# Nanobody mutations at a cyanovirin-N domain interface

The target is a cyanovirin-N domain-containing protein from Colletotrichum zoysiae, possibly one domain of the full protein.

Target sequence: MKTSITKALVITLAATVKVAKACADYSQCRCTMADGSINATITTQACALYHKAAGLDGTSGFGLTPALDDDNVVWCVDGDVDDGKRHTYVDNCKMREFCTQAGATGNDSLCRVKVPQP

Starting nanobody sequence: QVQLVESGGGSVQAGGSLRLSCAASGTTSRMPTMGWFRQAPGKEREGVAALDLFLGIGYYADSVKGRFTVSLDNAKNTVYLQMNSLKPEDTALYYCAAKGVIYSSGGGPTVKMYWGQGTQVTVSA

Backbone model:
């Protein structure tokens, strides 16, 4: 007995499935917590992890650093490296991974100011 | 706008020490990073050290680790580079640099680099 997955079952399953956010570059990202709170320490730690993983130690120490916005919320922000010859952006998917490593309990990073694709 | 003024350069014999200073002035409430670059004659400018002003974490080029220390005096808004065990290959023009993040009303952040004019360090054999 192989009853094809009914139209209704397939439609219901497709209607409830959320597509994971595509990876893209942003000017700033922060970590999220499951309870909706903002945790400056976790975002700062995630940003430091990202900074190191991006190879920004020593010679490019100005990329991917924590900064406050106008509401005193901490974000990991983009920056120029190599005397302005390159610019380092925040990838939302990599930031999500570093947020998890830093102890974030939310499902994803929260990012803003998306960089246009080439 | 941010203005950066370096001082403390000079001549020293190998094995000696120098302390560079970089005083920042202007409206600078959003500078997450300050640090030092250097350029030796005939070479590309290279990063030496950077200080995350938010966490107080220093980052160093491999060639200077263990010899150089970057620090901040919050009261004077001044970043220092303590250079110990100096070698002739440390001879260069040293630049202070700062990363600024500017948030405008209704716009996204703007990242801007600010540069000092440089101070000469000469290490004789």
């Amino acid at each position: 007995m192989k009853t094809s997955i009914t139209k209704a079952l397939v439609i219901t399953l497709a209607a409830t499935v959320k597509v994971a956010k595509a990876c893209a570059d942003y000017s700033q990202c922060r970590c999220t917590m499951a309870d909706g709170s903002i945790n400056a320490t976790i975002t700062t730690q995630a940003c430091a992890l990202y900074h190191k993983a991006a190879g920004l130690d020593g010679t490019s120490g100005f990329g991917l650093t924590p900064a406050l916005d106008d509401d005193n919320v901490v974000w990991c922000v983009d920056g120029d490296v190599d005397d302005g010859k390159r610019h380092t952006y925040v990838d939302n998917c990599k930031m999500r991974e570093f947020c998890t490593q830093a102890g974030a309990t939310g499902n994803d990073s929260l990012c803003r100011v998306k960089v246009p694709q080439p | 706008q941010v203005q950066l003024v370096e001082s403390g350069g000079g001549s020293v014999q190998a094995g000696g020490s120098l302390r560079l200073s970089c005083a920042a002035s202007g409206t600078t409430s959003r500078m997450p990073t300050m640090g030092w670059f250097r350029q030796a004659p005939g070479k590309e400018r290279e990063g030496v050290a950077a200080l995350d002003l938010f966490l107080g974490i220093g980052y160093y080029a491999d060639s200077v680790k263990g010899r150089f220390t970057v620090s901040l005096d919050n009261a004077k808004n001044t970043v220092y580079l303590q250079m110990n065990s100096l070698k002739p290959e440390d001879t260069a023009l040293y630049y202070c640099a700062a990363k600024g993040v500017i948030y405008s009303s209704g716009g996204g952040p703007t990242v801007k680099m600010y540069w000092g004019q440089g101070t000469q360090v000469t290490v004789s054999a």

The target site spans helical residues including H51 and F62, strands bearing Q28, T65 to D69, W75, V77 and R112, and loops rich in aspartate. Numbering is sequential along each chain and follows no antibody scheme. All structures, and all gains and losses in binding described here, are computational estimates rather than measurements. Each design is made from the template, meaning the best design so far, and compared with it.

## CDR1 and target residues G61 to A67

Following G35->D in CDR1, the nanobody is predicted to bind much more weakly than the starting template. Binder G35 lies just within reach of target F62, whereas the mutant cannot be placed reliably on the target. A charged side chain probably fits poorly beside this aromatic ring. The template is unchanged.

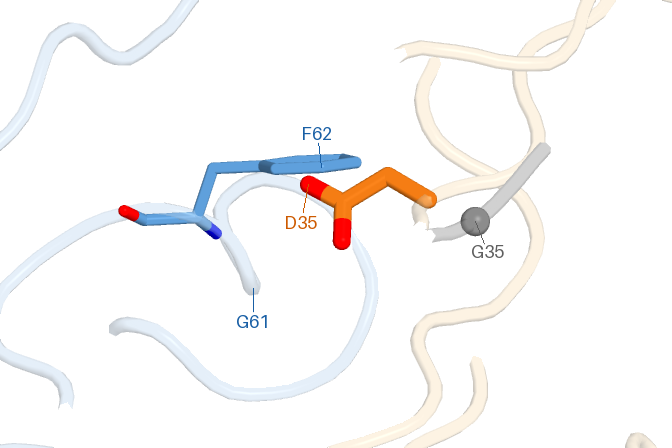
G35->D near target G61 and F62, with the variant laid onto the earlier pose (old side chain gray, new orange, target residues blue). Dashes in these pictures mark polar contacts in a single prediction; the discussion ignores those that don't recur across predictions.

Swap in P32->Y and G35->Y, both in CDR1, and the design ends up a much weaker predicted binder. In the template, P32 rests against target A67 and G35 grazes target F62. The mutant has no dependable pose, so crowding by either tyrosine is only a possibility. Neither is kept.

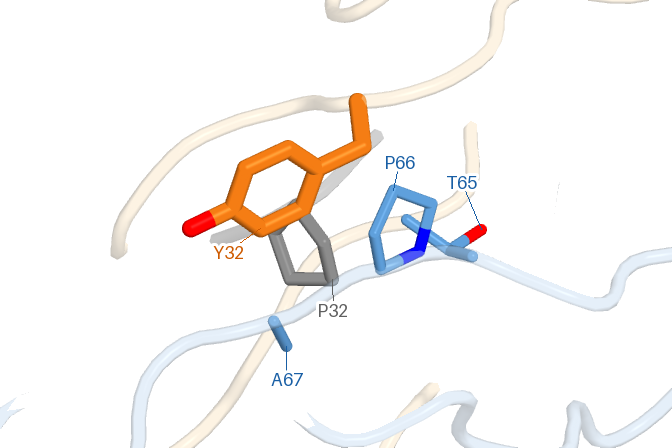
P32->Y beside target T65, P66 and A67.

## CDR3, the target strands and F62

For P109->I in CDR3, the model expects binding to rise. Proline contacts target Q28 and V113, while isoleucine lies against Q28, D69, W75 and V77 and hydrogen-bonds to Q28 through its backbone. Replacing proline frees a backbone NH, and the branched hydrocarbon plausibly suits the tryptophan and valine. Elsewhere, binder G107 gains a backbone hydrogen bond to target R112, and binder R30 loses its salt bridge to target D70. This design becomes the template.

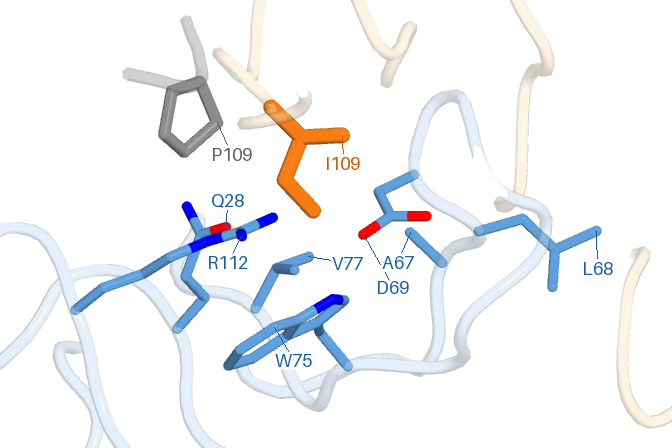
P109->I among target Q28, D69, W75, V77 and their neighbors.

With G35->R in CDR1 and A98->Y in CDR3 in place, predicted binding is far weaker than for the template. Both original residues only brush target F62, and the mutant finds no reliable placement. Large side chains may not fit here, or may disturb the nanobody's own fold. Both mutations are dropped.

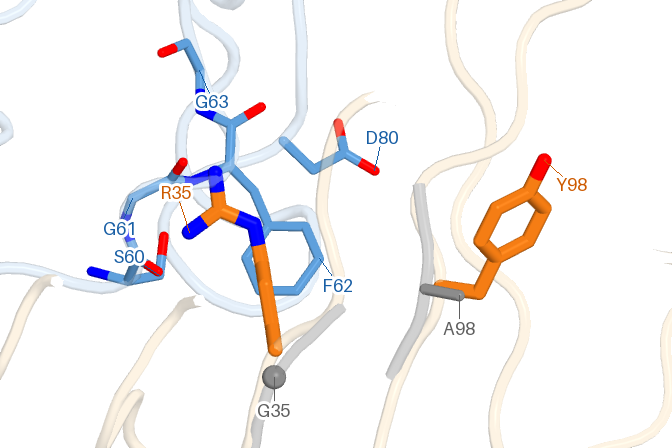
G35->R and A98->Y, laid onto the earlier pose, near target S60 to G63 and D80.

Following V111->I in CDR3, the nanobody is expected to bind more weakly. Valine and isoleucine both sit against target V77, so the contacts do not explain the decline. The template keeps V111.

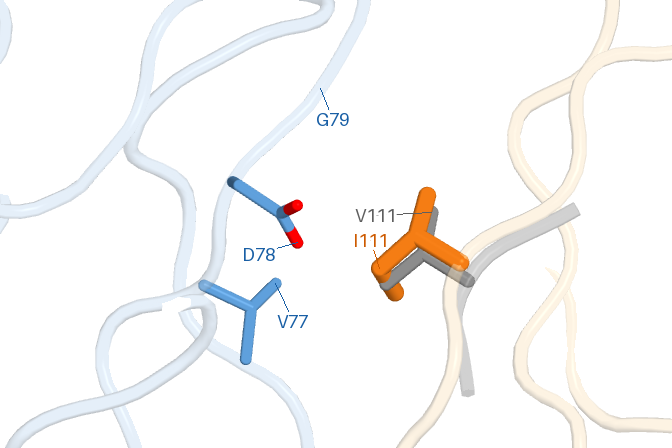
V111->I beside target V77, D78 and G79.

Swapping in Y103->I and G108->Y in CDR3 gives a stronger predicted binder. Binder I103 preserves the old tyrosine's contacts with target D69 and D70. Where G108 only skims target Q28 and R112, Y108 lies against R112 and V113. An aromatic ring suits arginine's flat charged group and valine's nonpolar surface, although the effects of the two mutations cannot be separated. Both enter the template.

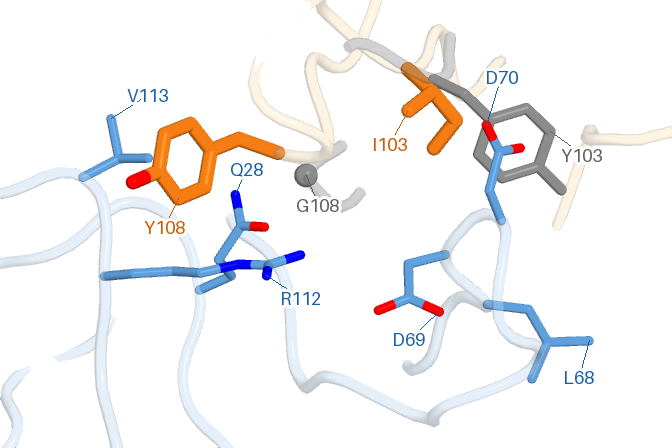
Y103->I and G108->Y with target Q28, D69, D70, R112 and V113.

## CDR1 and CDR2 along the strand and helix

For P32->V in CDR1, binding is computed to rise. In the current template, proline makes only glancing contact with target T65, P66 and A67, whereas valine settles against A67. A compact, nonpolar residue without proline's backbone restriction may fit this strand more closely. V32 is carried forward.

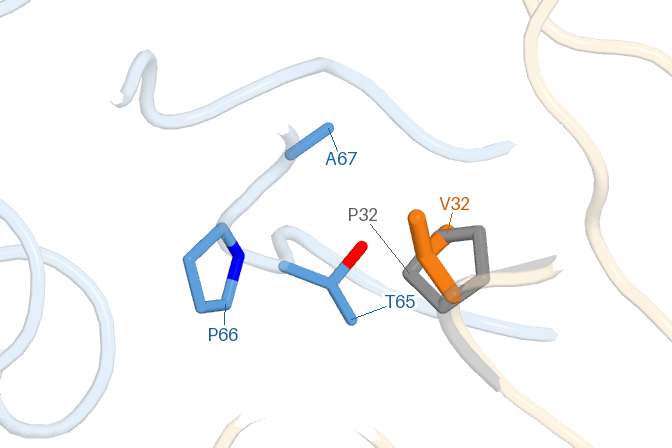
P32->V next to target T65, P66 and A67.

With Y59->L in CDR2 and Y108->L in CDR3 in place, modelled binding is weaker than for the template. Binder position 59 keeps target H51 but exchanges D57 for G55 and L56, and position 108 still meets target R112 and V113. Binder K99 also loses a hydrogen bond to target T65. Leucine may be a poor substitute for a flat ring or its hydroxyl at either position. Both tyrosines stay.

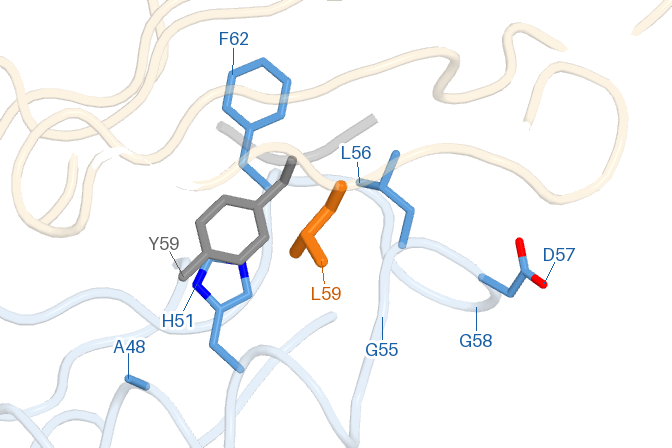
Y59->L near target H51, G55, L56 and D57.

## The F62 patch and surrounding loops

Following A97->P and G107->K in CDR3, the nanobody is predicted to bind far more weakly. Binder position 97 still contacts target F62, and K107 retains the backbone hydrogen bond to target R112 while adding a salt bridge to D71. These contacts do not account for the loss, though introducing proline or removing glycine could strain the loop. Neither mutation is retained.

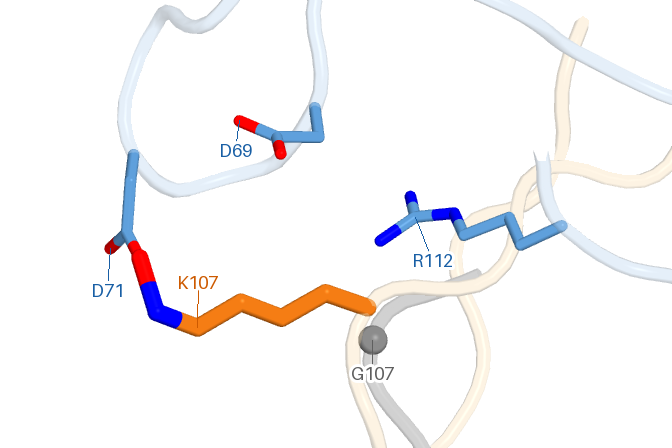
G107->K with target D69, D71 and R112.

Swap in F54->T in CDR2 and A97->L in CDR3, and the result is a much weaker computed binder. Binder F54 covers target T44, P66, L68 and V74, but threonine hardly reaches P66. At binder position 97, leucine meets target S60 instead of F62, and binder T33 also loses F62. Reduced nonpolar contact at either patch could be responsible. The template stands.

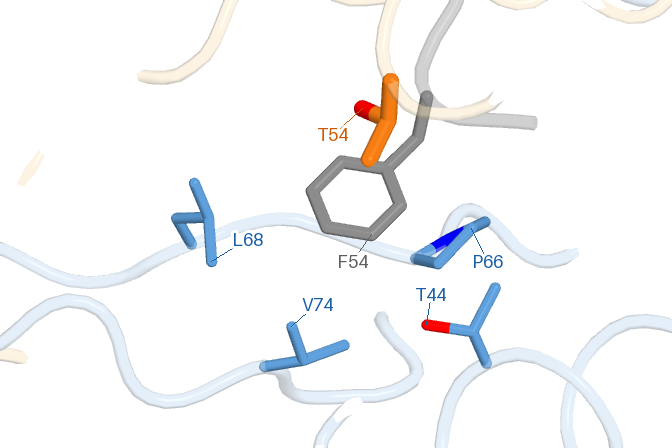
F54->T facing target T44, P66, L68 and V74.

For M113->I in CDR3, the model expects binding to fall. Both residues contact target F62, leaving the cause unclear, although flexible methionine may adapt to the ring better than branched isoleucine. M113 is kept.

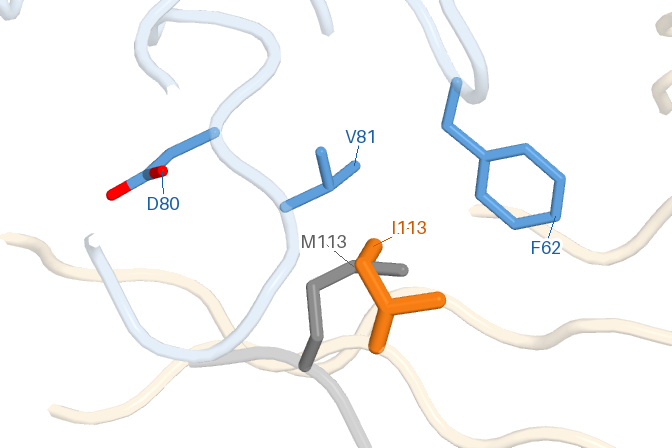
M113->I near target F62, D80 and V81.

## Around target H51, F62 and D78

With M34->Y in CDR1 and D52->P in CDR2 in place, predicted binding is stronger than for the template. Binder position 34 has only marginal contact with target F62 before and after. At position 52, aspartate contacts target P66, whereas proline lies against H51. In the framework, R45 gains a salt bridge to target D82 and G47 a backbone hydrogen bond to target T59, although binder F54 loses target T44. Removing a negative charge near an acidic site may help, but neither mutation is tested alone. Both join the template.

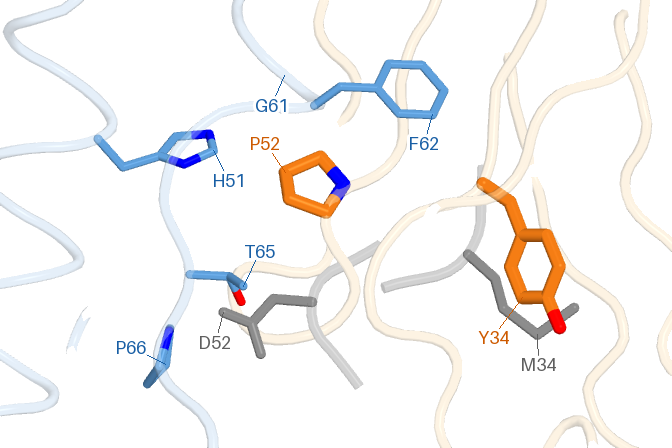
D52->P and M34->Y with target H51, G61, F62, T65 and P66.

Following K99->S and G107->K in CDR3, the nanobody is expected to bind much more weakly. Binder K99 hydrogen-bonds to the backbone of target F62 and G63 and forms a salt bridge with D78. Serine still touches F62 but makes none of these polar links, while K107 again pairs with target D71. Losing the long, charged K99 is a plausible cause, but G107->K appears only in poorly performing pairs and may contribute. Both are discarded.

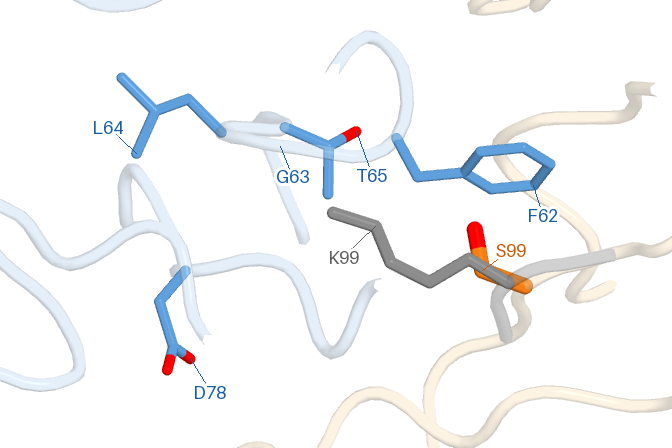
K99->S among target F62, G63, L64, T65 and D78.

Swapping in Y59->F in CDR2 and Y108->R in CDR3 leaves a far weaker predicted binder. Without its hydroxyl, binder residue 59 loses the hydrogen bond to target H51 and trades L56 and G61 for K52. Binder R108 gives up target R112 and V113 and finds no stable partner, perhaps through repulsion between the arginines. The pose shifts, breaking the framework links to target D82 and T59. The template keeps both tyrosines.

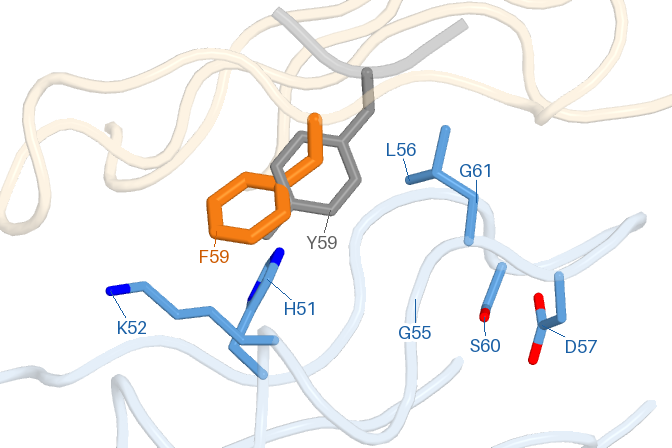
Y59->F near target H51, K52, L56 and G61.

For T33->A in CDR1 with A50->Y in CDR2, the model expects binding to fall sharply. Both positions still touch target F62, but Y50 reaches target H51 and lacks alanine's contact with G61. The pose shifts here too, with the same framework links lost. The bulky tyrosine may displace the nanobody, though trimming T33 could also matter. Neither mutation is adopted.

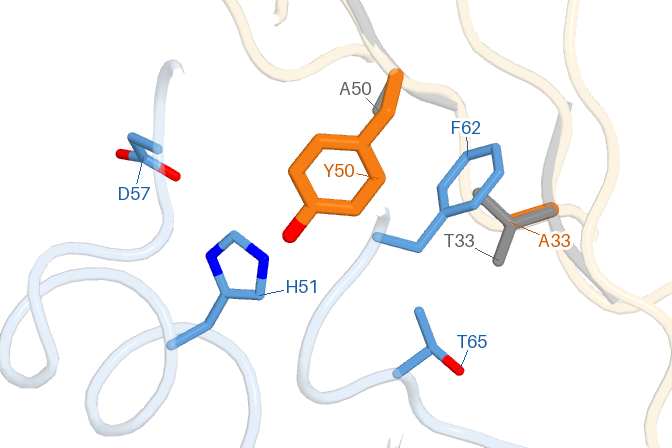
A50->Y and T33->A near target H51, D57, F62 and T65, with the old binder laid onto the new pose.

## The whole interface

The best design carries P32->V, M34->Y, D52->P, Y103->I, G108->Y and P109->I. It is predicted to bind far better than the starting nanobody, and its interface is modelled with confidence.

Final sequence: QVQLVESGGGSVQAGGSLRLSCAASGTTSRMVTYGWFRQAPGKEREGVAALPLFLGIGYYADSVKGRFTVSLDNAKNTVYLQMNSLKPEDTALYYCAAKGVIISSGGYITVKMYWGQGTQVTVSA

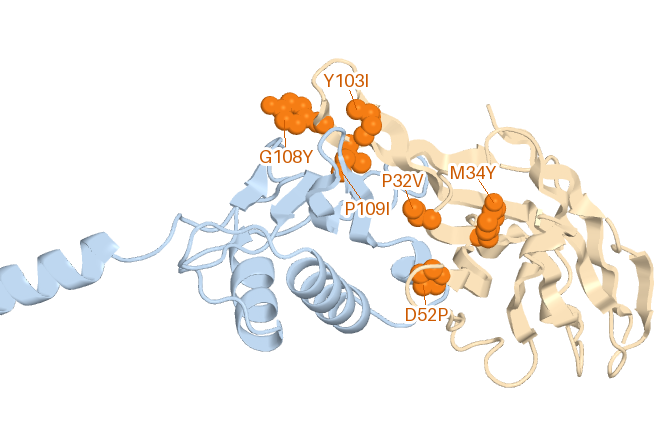
The final complex, with the target pale blue, the binder pale orange and side chains that differ from the start as orange spheres.

The predictions favor a binder that surrounds target F62 with small residues at 33, 35, 50 and 97, alongside aromatic F37 and flexible M113. Along the target strands they favor branched nonpolar side chains at binder 32 and 109, the only gains traced to single mutations. Evidence from paired mutations supports aromatic F54, tyrosines at 59 and 108 facing target H51 and R112 respectively, and the inclusion of I103, Y34 and P52. Positively charged binder K99 and R45 complement target D78, D82 and D83.

The predictions disfavor charged or bulky residues at binder 35, and even conservative changes to isoleucine at 111 and 113. Designs that enlarge A50, A97 or A98, shorten F54 or K99, replace Y59 and Y108, or put lysine at 107 also fare worse, though each carries two mutations. A new salt bridge at the edge of the site does not ensure stronger predicted binding.